Substitutions in a minibinder against a Pseudomonas LmbE family protein

The surface this binder covered on its target, an LmbE family protein from Pseudomonas, was the exposed edge of a beta strand, together with nearby helices, loops and both ends of the chain. The 70-residue binder laid its first strand along that edge and rested its helix against the target's termini. Every structure and outcome described here was computed, and none was measured.

Target sequence: MFLDERPILVLAPHTDDGELGCGATISKLTSLGHQVHYVAFCSCDESLPKEFEPGSLRRELLDATEVLGIPADNVTVHNFTVRKLSYSRQDVLEELVRLNRNLNPQLVFCPTVDDLHQDHAVIAQEALRAFKTKTVLGYEIPWNNIEFHANYLVTVTERDLETKIAALRMYTSQKHRPYFSERFLRAHAHSRGVTIGAEYAEAFTLYRAVY

Starting binder: GDDDDDALQVYIIFTSPRLKSRFRLVITIDAKGDASVEVRADDDDDDDEALAALRRLAEAILENFERRNS

Predicted starting complex, target first:
């Protein structure tokens, strides 16, 4: 990972995707002093249990990203419609081109292109188009991935993983989902770590490396 | 202290198409920001051409990192 002073960009089709896919890596990067920006494309009010008010996921995202060390000023939440990003593909591309121009990021995280969720696929595909001269890593969302090419692994510490878990706990409206459990999050990170002789790791697909 | 915070380690996995052998490039950045890159073969069967190419890549990576941090 060949990092300088330029920003790092995390693309999340929905709220929580970036934390689920690369939360421990984000924590490590911010703890090392890197400037991370987080962009969520859908605010996802449709995913809220009925007892939660509209906007709860946006507030939970801001709490989670703060735990990861991302200032609120570096978080953007757009209002694209969940499951309909494919109908807005050109608008998504134009926003990503704008982000590339305005942030000039050194590193971009997006979902793997092989993600079965249609919104994830749109973000991944358009990110590869928009960030042609940048390092691009695809994160996994295991319950959306039949195939995932884990060819880029970042070792993460117990502290990094605890920070990811703490960030995901801010999503009180989503605590019913099994993949928010500490047991799952630790097991997944451990299973990736074992493949490289580490206790914990987060895995990515490397689409482009610029050095 | 938090000793686990002292290093960033990244493993990049390559597969040799000729021998189906796996190689890894291990990048470490310590708490001071000093970088090292190591090439490891995962299997007993070595592809000398792939290994040499990865070592050239590792040298280029370190030269570029040092240039950006000079």
């Amino acid at each position: 990972m060949f990092l300088d002073e330029r920003p790092i960009l995390v693309l999340a089709p929905h709220t929580d995707d970036g934390e689920l896919g690369c939360g421990a890596t984000i924590s490590k990067l911010t703890s090392l002093g890197h400037q991370v920006h987080y962009v969520a494309f859908c605010s996802c009010d449709e995913s809220l249990p009925k007892e939660f008010e509209p906007g709860s996921l946006r507030r939970e995202l801001l709490d989670a990203t703060e735990v990861l060390g991302i200032p609120a000023d570096n978080v953007t939440v757009h209002n694209f419609t969940v499951r309909k990003l494919s109908y807005s593909r050109q608008d998504v591309l134009e926003e990503l081109v704008r982000l590339n121009r305005n942030l000039n990021p050194q590193l971009v995280f997006c979902p793997t292109v092989d993600d079965l969720h249609q919104d994830h696929a749109v973000i991944a595909q358009e990110a590869l188009r928009a960030f042609k001269t940048k390092t691009v890593l695809g994160y996994e969302i295991p319950w959306n991935n039949i195939e995932f090419h884990a060819n880029y692994l970042v070792t993460v510490t117990e502290r990094d993983l605890e920070t990811k878990i703490a960030a995901l706990r801010m999503y009180t409206s989503q605590k019913h989902r099994p993949y928010f459990s500490e047991r799952f999050l630790r097991a997944h990170a451990h299973s990736r770590g074992v493949t490289i002789g580490a206790e914990y790791a987060e895995a990515f697909t490397l689409y482009r490396a610029v050095y | 202290g938090d000793d686990d915070d002292d290093a960033l380690q990244v493993y990049i996995i390559f597969t040799s198409p000729r021998l189906k052998s796996r190689f890894r490039l291990v990048i470490t950045i310590d708490a001071k920001g000093d970088a090292s890159v190591e090439v490891r073969a995962d299997d007993d069967d070595d592809d000398d051409e792939a290994l040499a190419a990865l070592r050239r890549l590792a040298e280029a990576i370190l030269e570029n990192f040092e240039r950006r941090n000079s």

Variant 1. The binder's Val10, in its first strand, was changed to Leu. The valine had packed against the target's Tyr152. Computed binding went down sharply, and no reliable pose emerged. Leucine is longer and lacks the beta branching that suits a strand, so it may have fitted poorly in this space.

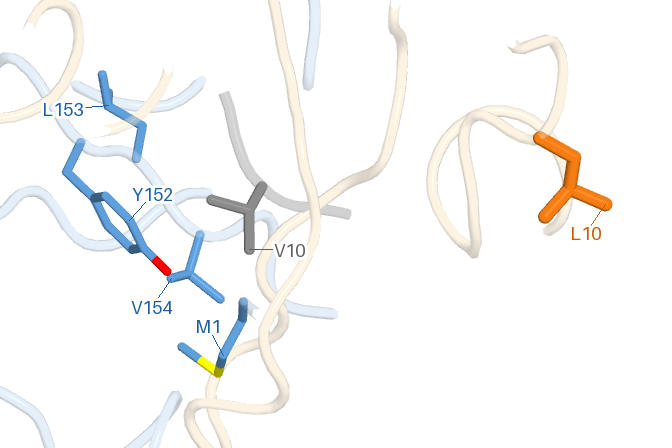
Val10 to Leu, overlaid on the earlier pose near the target's Met1, Tyr152, Leu153 and Val154, with the old side chain gray, the new one orange and target residues blue. Only one of the repeated predictions is pictured each time, with dashes for its possible hydrogen bonds; the discussion ignores those that don't recur across predictions.

Variant 2. Two substitutions came together, Ala7 to Glu and Ile13 to Leu. Ala7, in the opening loop, had hydrogen bonded through its backbone to the target's Lys28, while Ile13 had paired backbones with the target's Asn151 and packed against it. This variant ranked better and became the best design so far. Those contacts survived, and Leu13 also reached the target's Leu153. The binder's Asp4 and Asp5 gained backbone bonds to the target's Lys28 and Arg159, respectively. Extra nonpolar packing or a better seated loop could explain the gain, but neither substitution was tested alone.

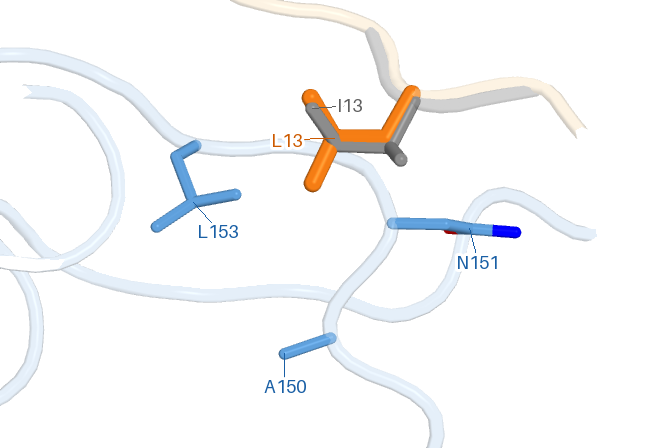
Ile13 to Leu, with the target's Ala150, Asn151 and Leu153.

Variant 3. The binder's Asp4, a loop residue whose backbone bonded to the target's Lys28, became Thr. Computed binding stayed about level, and the substitution was not kept. Thr4 made the same bond, which needs no particular side chain. Elsewhere, the binder's Asp6 gained a salt bridge to the target's Arg159, and its Ile12 and Ile61 met the target's Met1, without evident benefit.

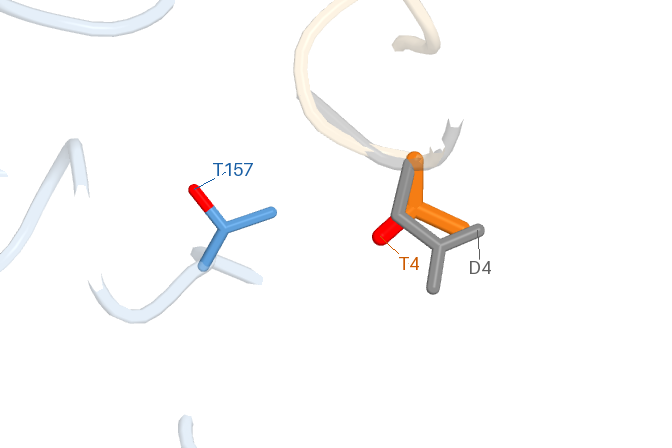
Asp4 to Thr, with the target's Thr157.

Variant 4. In the binder's third strand, Ala35, which had no consistent contact with the target, became Met. The change was computed to be favorable and was carried forward. Met35 only grazed the target's Leu3. In the binder's helix, Ala60 now packed on the target's Tyr211 and Ile61 on its Met1, while Phe65 lost contact with its Phe2. The methionine may therefore have acted indirectly, by adjusting how the helix sat.

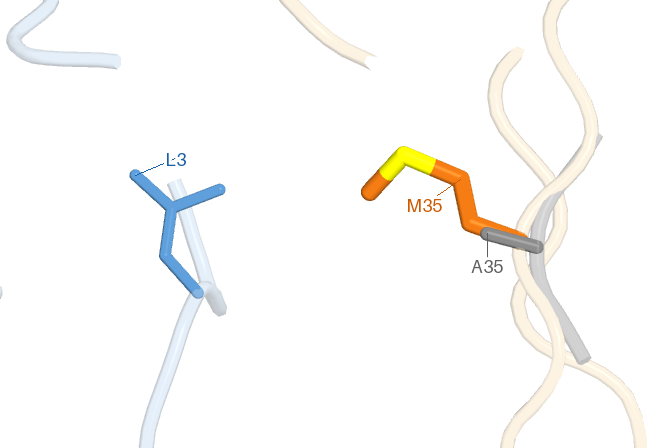
Ala35 to Met, with the target's Leu3.

Variant 5. Asp4 to Phe was combined with Ile12 to Glu. Asp4 had its backbone bond to the target's Lys28, and Ile12, in the first strand, had lain against the target's Met1 and Tyr152. The pair ranked far worse, with no dependable pose. Burying a carboxylate against those largely nonpolar residues is a plausible cause, although the phenylalanine may have contributed.

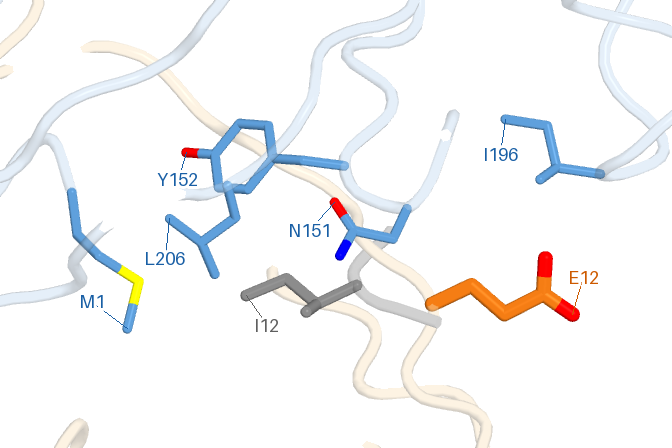
Ile12 to Glu, overlaid on the earlier pose, with the target's Met1, Asn151, Tyr152, Ile196 and Leu206.

Variant 6. Both ends of the first strand were altered, by Gln9 to Tyr and Leu13 to Asp. Gln9 had hydrogen bonded to and packed against the target's Thr155, and Leu13 had paired with its Asn151 and touched its Leu153. The result was computed to be strongly unfavorable, and the binder could not be placed with confidence. Aspartate forms strands poorly and would put charge beside a target leucine, but its effect could not be separated from the tyrosine's.

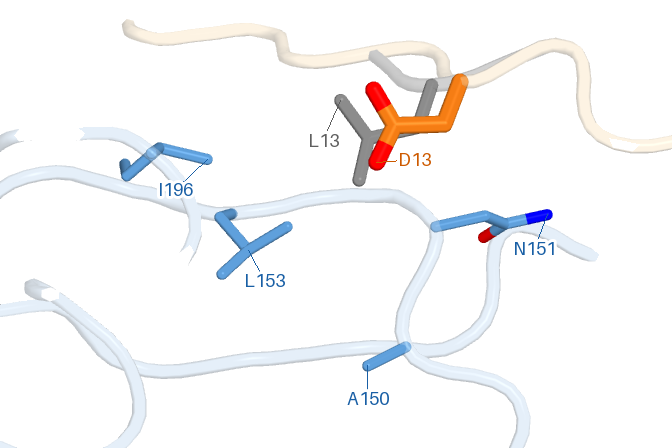
Leu13 to Asp, overlaid on the earlier pose, with the target's Ala150, Asn151, Leu153 and Ile196.

Variant 7. Gln9, the partner of the target's Thr155, was changed to Arg on its own. The ranking was essentially unchanged, so the best design so far stood. Arg9 kept the backbone hydrogen bonds but lost the packing on Thr155, suggesting that the main chain did most of the work here.

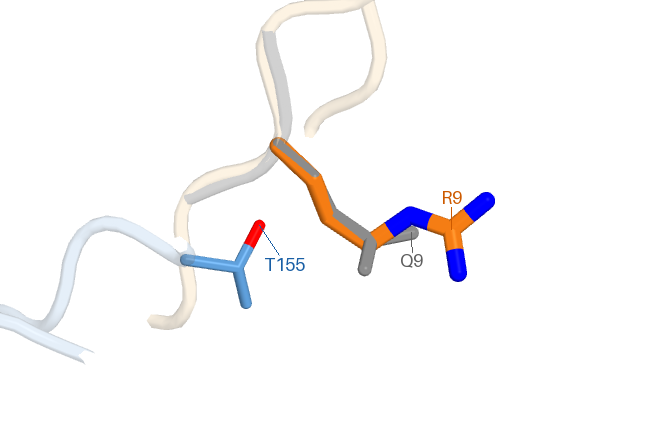
Gln9 to Arg, with the target's Thr155.

Variant 8. Val10 to Leu returned, accompanied by Ala60 to Leu in the helix. Val10 by now lay against the target's Phe2 and Tyr152, and Ala60 against its Tyr211. Computed binding fell steeply, leaving no trustworthy pose. Leu10 had done that alone in variant 1, so little could be learned about position 60.

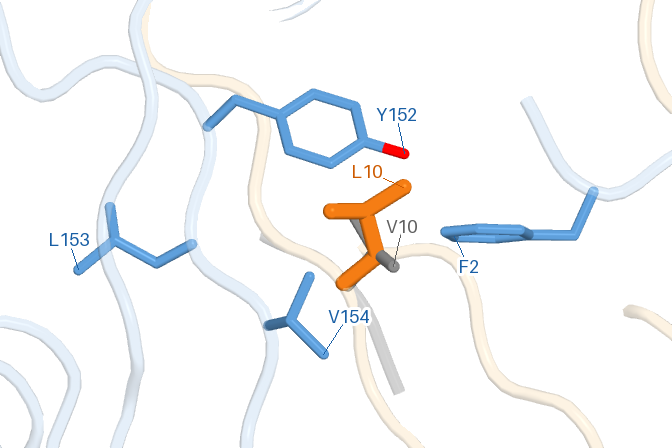
Val10 to Leu, overlaid on the earlier pose, with the target's Phe2, Tyr152, Leu153 and Val154.

Variant 9. Asp4 became Tyr, and Leu8, at the start of the first strand, became Phe. Asp4 had bonded to the target's Lys28, and Leu8 had packed on its Phe2. This combination ranked much worse. Tyr4 lay against the target's Arg159 in place of making the Lys28 bond, and Phe8 touched the target's Met1, Lys28 and Leu32 instead of Phe2. The binder's Asp5 lost its hydrogen bond to the target's Thr157 and its salt bridge to Arg159. One or both rings probably displaced the loop, and the new packing apparently did not compensate.

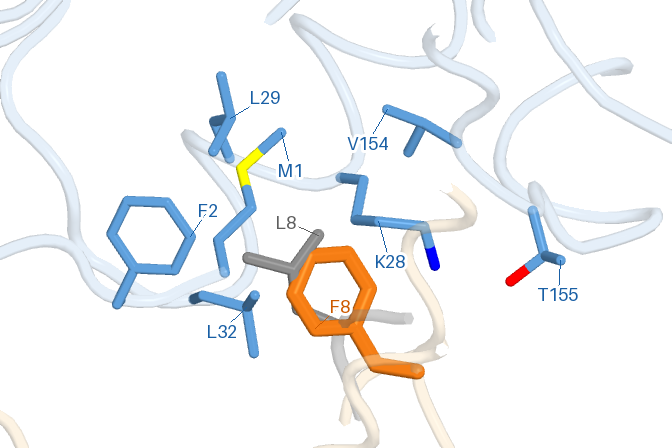
Leu8 to Phe, with the target's Met1, Phe2, Lys28, Leu29, Leu32, Val154 and Thr155.

Variant 10. The substitutions were Asp5 to Leu, Leu13 to Asp, Ile61 to Met and Arg68 to Lys. Asp5 had engaged the target's Thr157 and Arg159, and Leu13 its Asn151 and Leu153. In the helix, Ile61 had packed on the target's Met1 and Tyr211, while Arg68 had touched the target's Leu3 and formed a salt bridge with the target's Asp4. Computed binding dropped a long way, and no convincing pose was found. Leucine cannot replace the charge pairing of Asp5, and Asp13 had appeared in an earlier loss, so there was more than one likely cause.

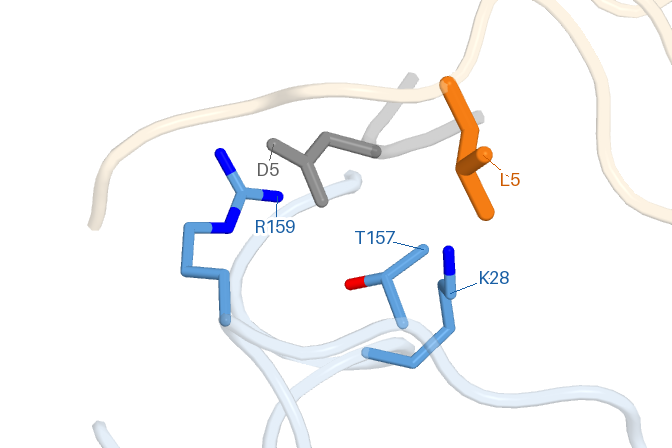
Asp5 to Leu, overlaid on the earlier pose, with the target's Lys28, Thr157 and Arg159.

Variant 11. Phe65, a helix residue resting on the target's Leu3, became Tyr. The change was computed to be roughly neutral and was not adopted. Tyr65 rested on the same leucine, so the ring presumably supplied the contact and the hydroxyl added little.

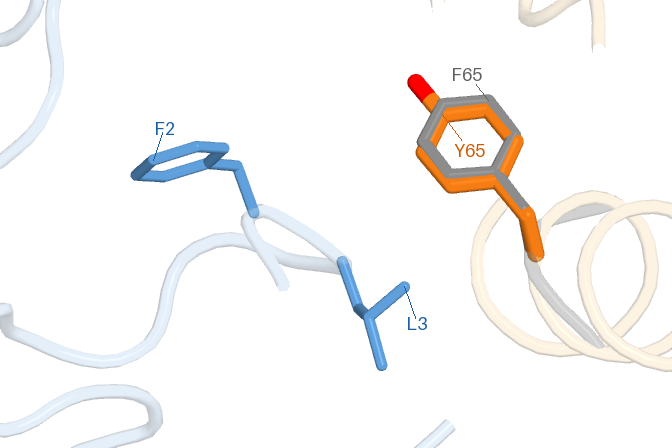
Phe65 to Tyr, with the target's Phe2 and Leu3.

Variant 12. In the binder's second strand, Arg24 was replaced by Trp. The arginine had only brushed the target's Thr195 and Ile196. The variant ranked about level with the best design so far and was set aside. Trp24 packed on the target's Leu153 and Ile196, but the binder's Leu13 lost its hold on Leu153, so one contact may simply have replaced another.

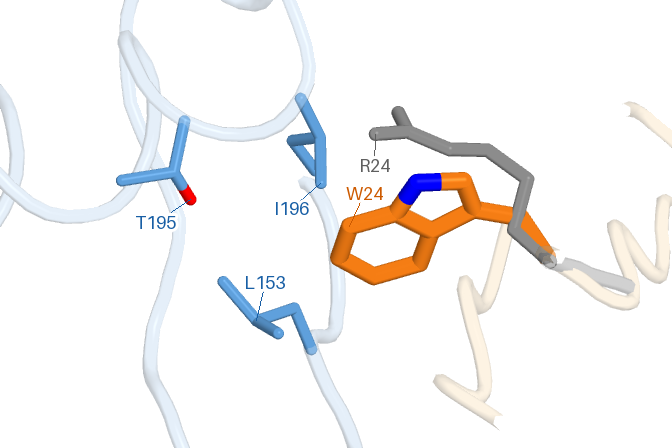
Arg24 to Trp, with the target's Leu153, Thr195 and Ile196.

Variant 13. Val10, lying against the target's Phe2 and Tyr152, was changed to Phe. This was computed to be very unfavorable, and the prediction gave no reliable pose. Together with the leucine result, it suggested a tight pocket where a larger side chain keeps the strands from pairing.

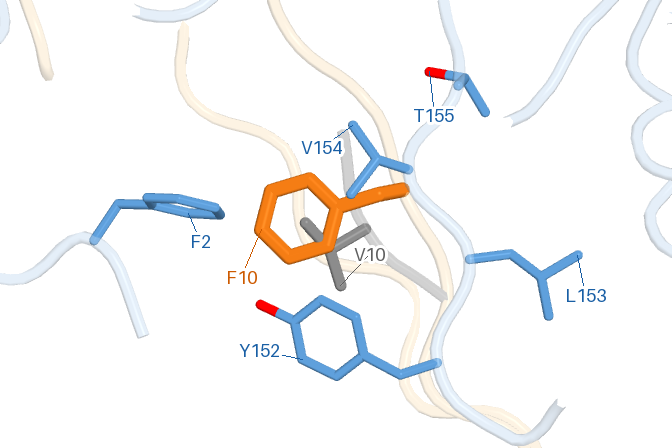
Val10 to Phe, overlaid on the earlier pose, with the target's Phe2, Tyr152, Leu153, Val154 and Thr155.

Variant 14. This variant combined Glu7 to Asp, Leu13 to Pro, Phe65 to Tyr and Arg68 to Val. Glu7 had bonded through its backbone to the target's Lys28, and Leu13 had paired with its Asn151. Phe65 and Arg68 had both touched the target's Leu3, with Arg68 also bridging to the target's Asp4. It ranked far worse and could not be positioned confidently. Proline lacks the backbone NH used in strand pairing, making it the leading suspect, though valine also removed the means of forming the salt bridge.

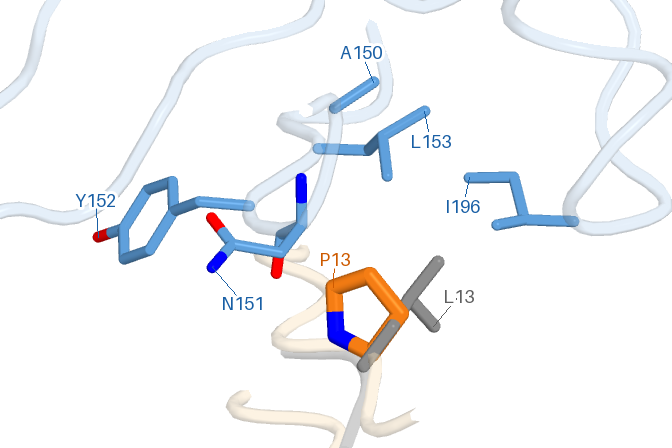
Leu13 to Pro, overlaid on the earlier pose, with the target's Ala150, Asn151, Tyr152, Leu153 and Ile196.

Variant 15. Here Asp3 to Val, Asp4 to Lys, Gln9 to Arg and Phe65 to Tyr came together. Asp3, in the opening loop, had no lasting target contact, while Asp4, Gln9 and Phe65 had met the target's Lys28, Thr155 and Leu3, respectively. Computed binding went up, and all four were kept. Val3 now packed on the target's Thr155 and Val156. Lys4 and Arg9 preserved their backbone bonds, and Tyr65 stayed on Leu3. Since Arg9 and Tyr65 had each been neutral alone, the loop substitutions were the likelier source of the gain, perhaps through the valine's new packing, but neither was isolated.

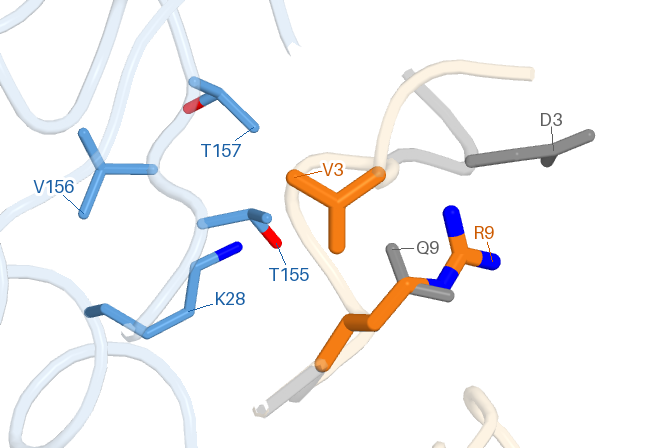
Gln9 to Arg and Asp3 to Val, with the target's Lys28, Thr155, Val156 and Thr157.

Variant 16. Arg9 to Val and Leu13 to Gln in the strand were joined by Ala60 to Ile and Asn64 to Trp in the helix. Arg9 had paired with the target's Thr155, and Leu13 with its Asn151. Ala60 and Asn64 had both packed on the target's Tyr211, with Asn64 also hydrogen bonding to its backbone. The set ranked much worse and was dropped. Strand pairing held, and Gln13 added a bond to the backbone of the target's Ala150. However, Ile60 made no stable contact, and Trp64 packed on the target's Phe2 and Tyr211 without the hydrogen bond. Crowding around Tyr211 or a polar residue at position 13 may have hurt, but the contacts did not clearly explain so large a loss.

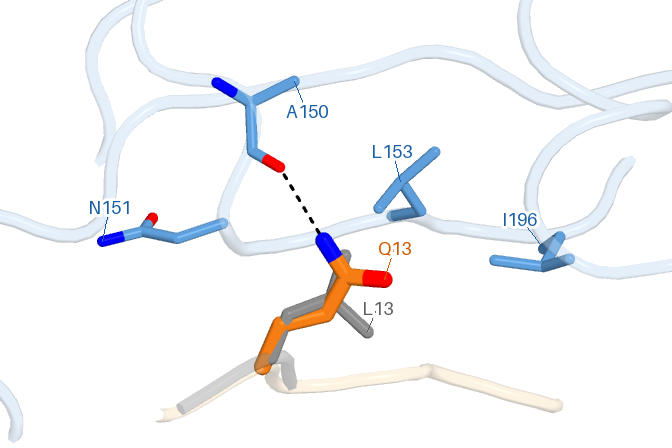
Leu13 to Gln, with the target's Ala150, Asn151, Leu153 and Ile196.

The best design overall was variant 15, carrying Asp3 to Val, Asp4 to Lys, Ala7 to Glu, Gln9 to Arg, Ile13 to Leu, Ala35 to Met and Phe65 to Tyr. It ranked far better than the starting binder, and its interface was predicted with confidence.

Final binder: GDVKDDELRVYILFTSPRLKSRFRLVITIDAKGDMSVEVRADDDDDDDEALAALRRLAEAILENYERRNS

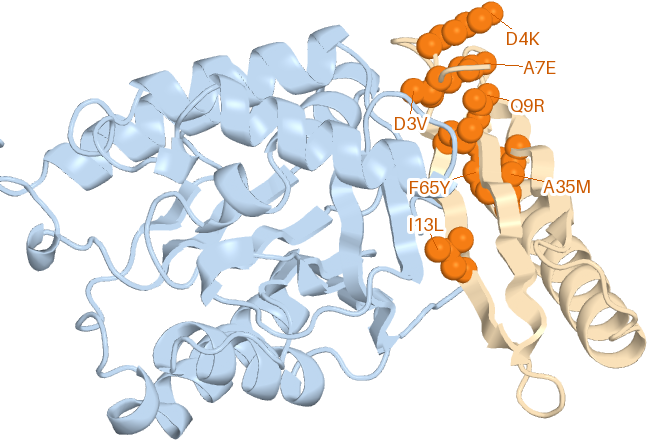
The whole final complex, with the target pale blue, the binder pale orange and the side chains that differ from the start as orange spheres.

Against this target, the predictions favored an intact strand pairing, with binder positions 9, 11 and 13 bonded to the backbone of the target's Thr155, Leu153 and Asn151. Along that strand they favored a compact valine at 10, facing the target's Phe2 and Tyr152, and nonpolar side chains at 8, 12 and 13, while 9 accepted Gln or Arg. The favored loop had Asp5 engaging the target's Thr157 and Arg159, and Val3 against its Thr155 and Val156. The favored helix, with Met35 in the third strand, set Leu57, Ala60, Ile61 and Asn64 around the target's Tyr211, an aromatic ring at 65 on its Leu3, and Arg68 against the target's Asp4.

The clearest thing to avoid was a larger side chain at binder position 10. The predictions also disfavored charge at 12, polar residues or proline at 13, aromatic rings at 4 and 8, loss of Asp5, and bulk at 60 and 64, although these were only seen alongside other substitutions.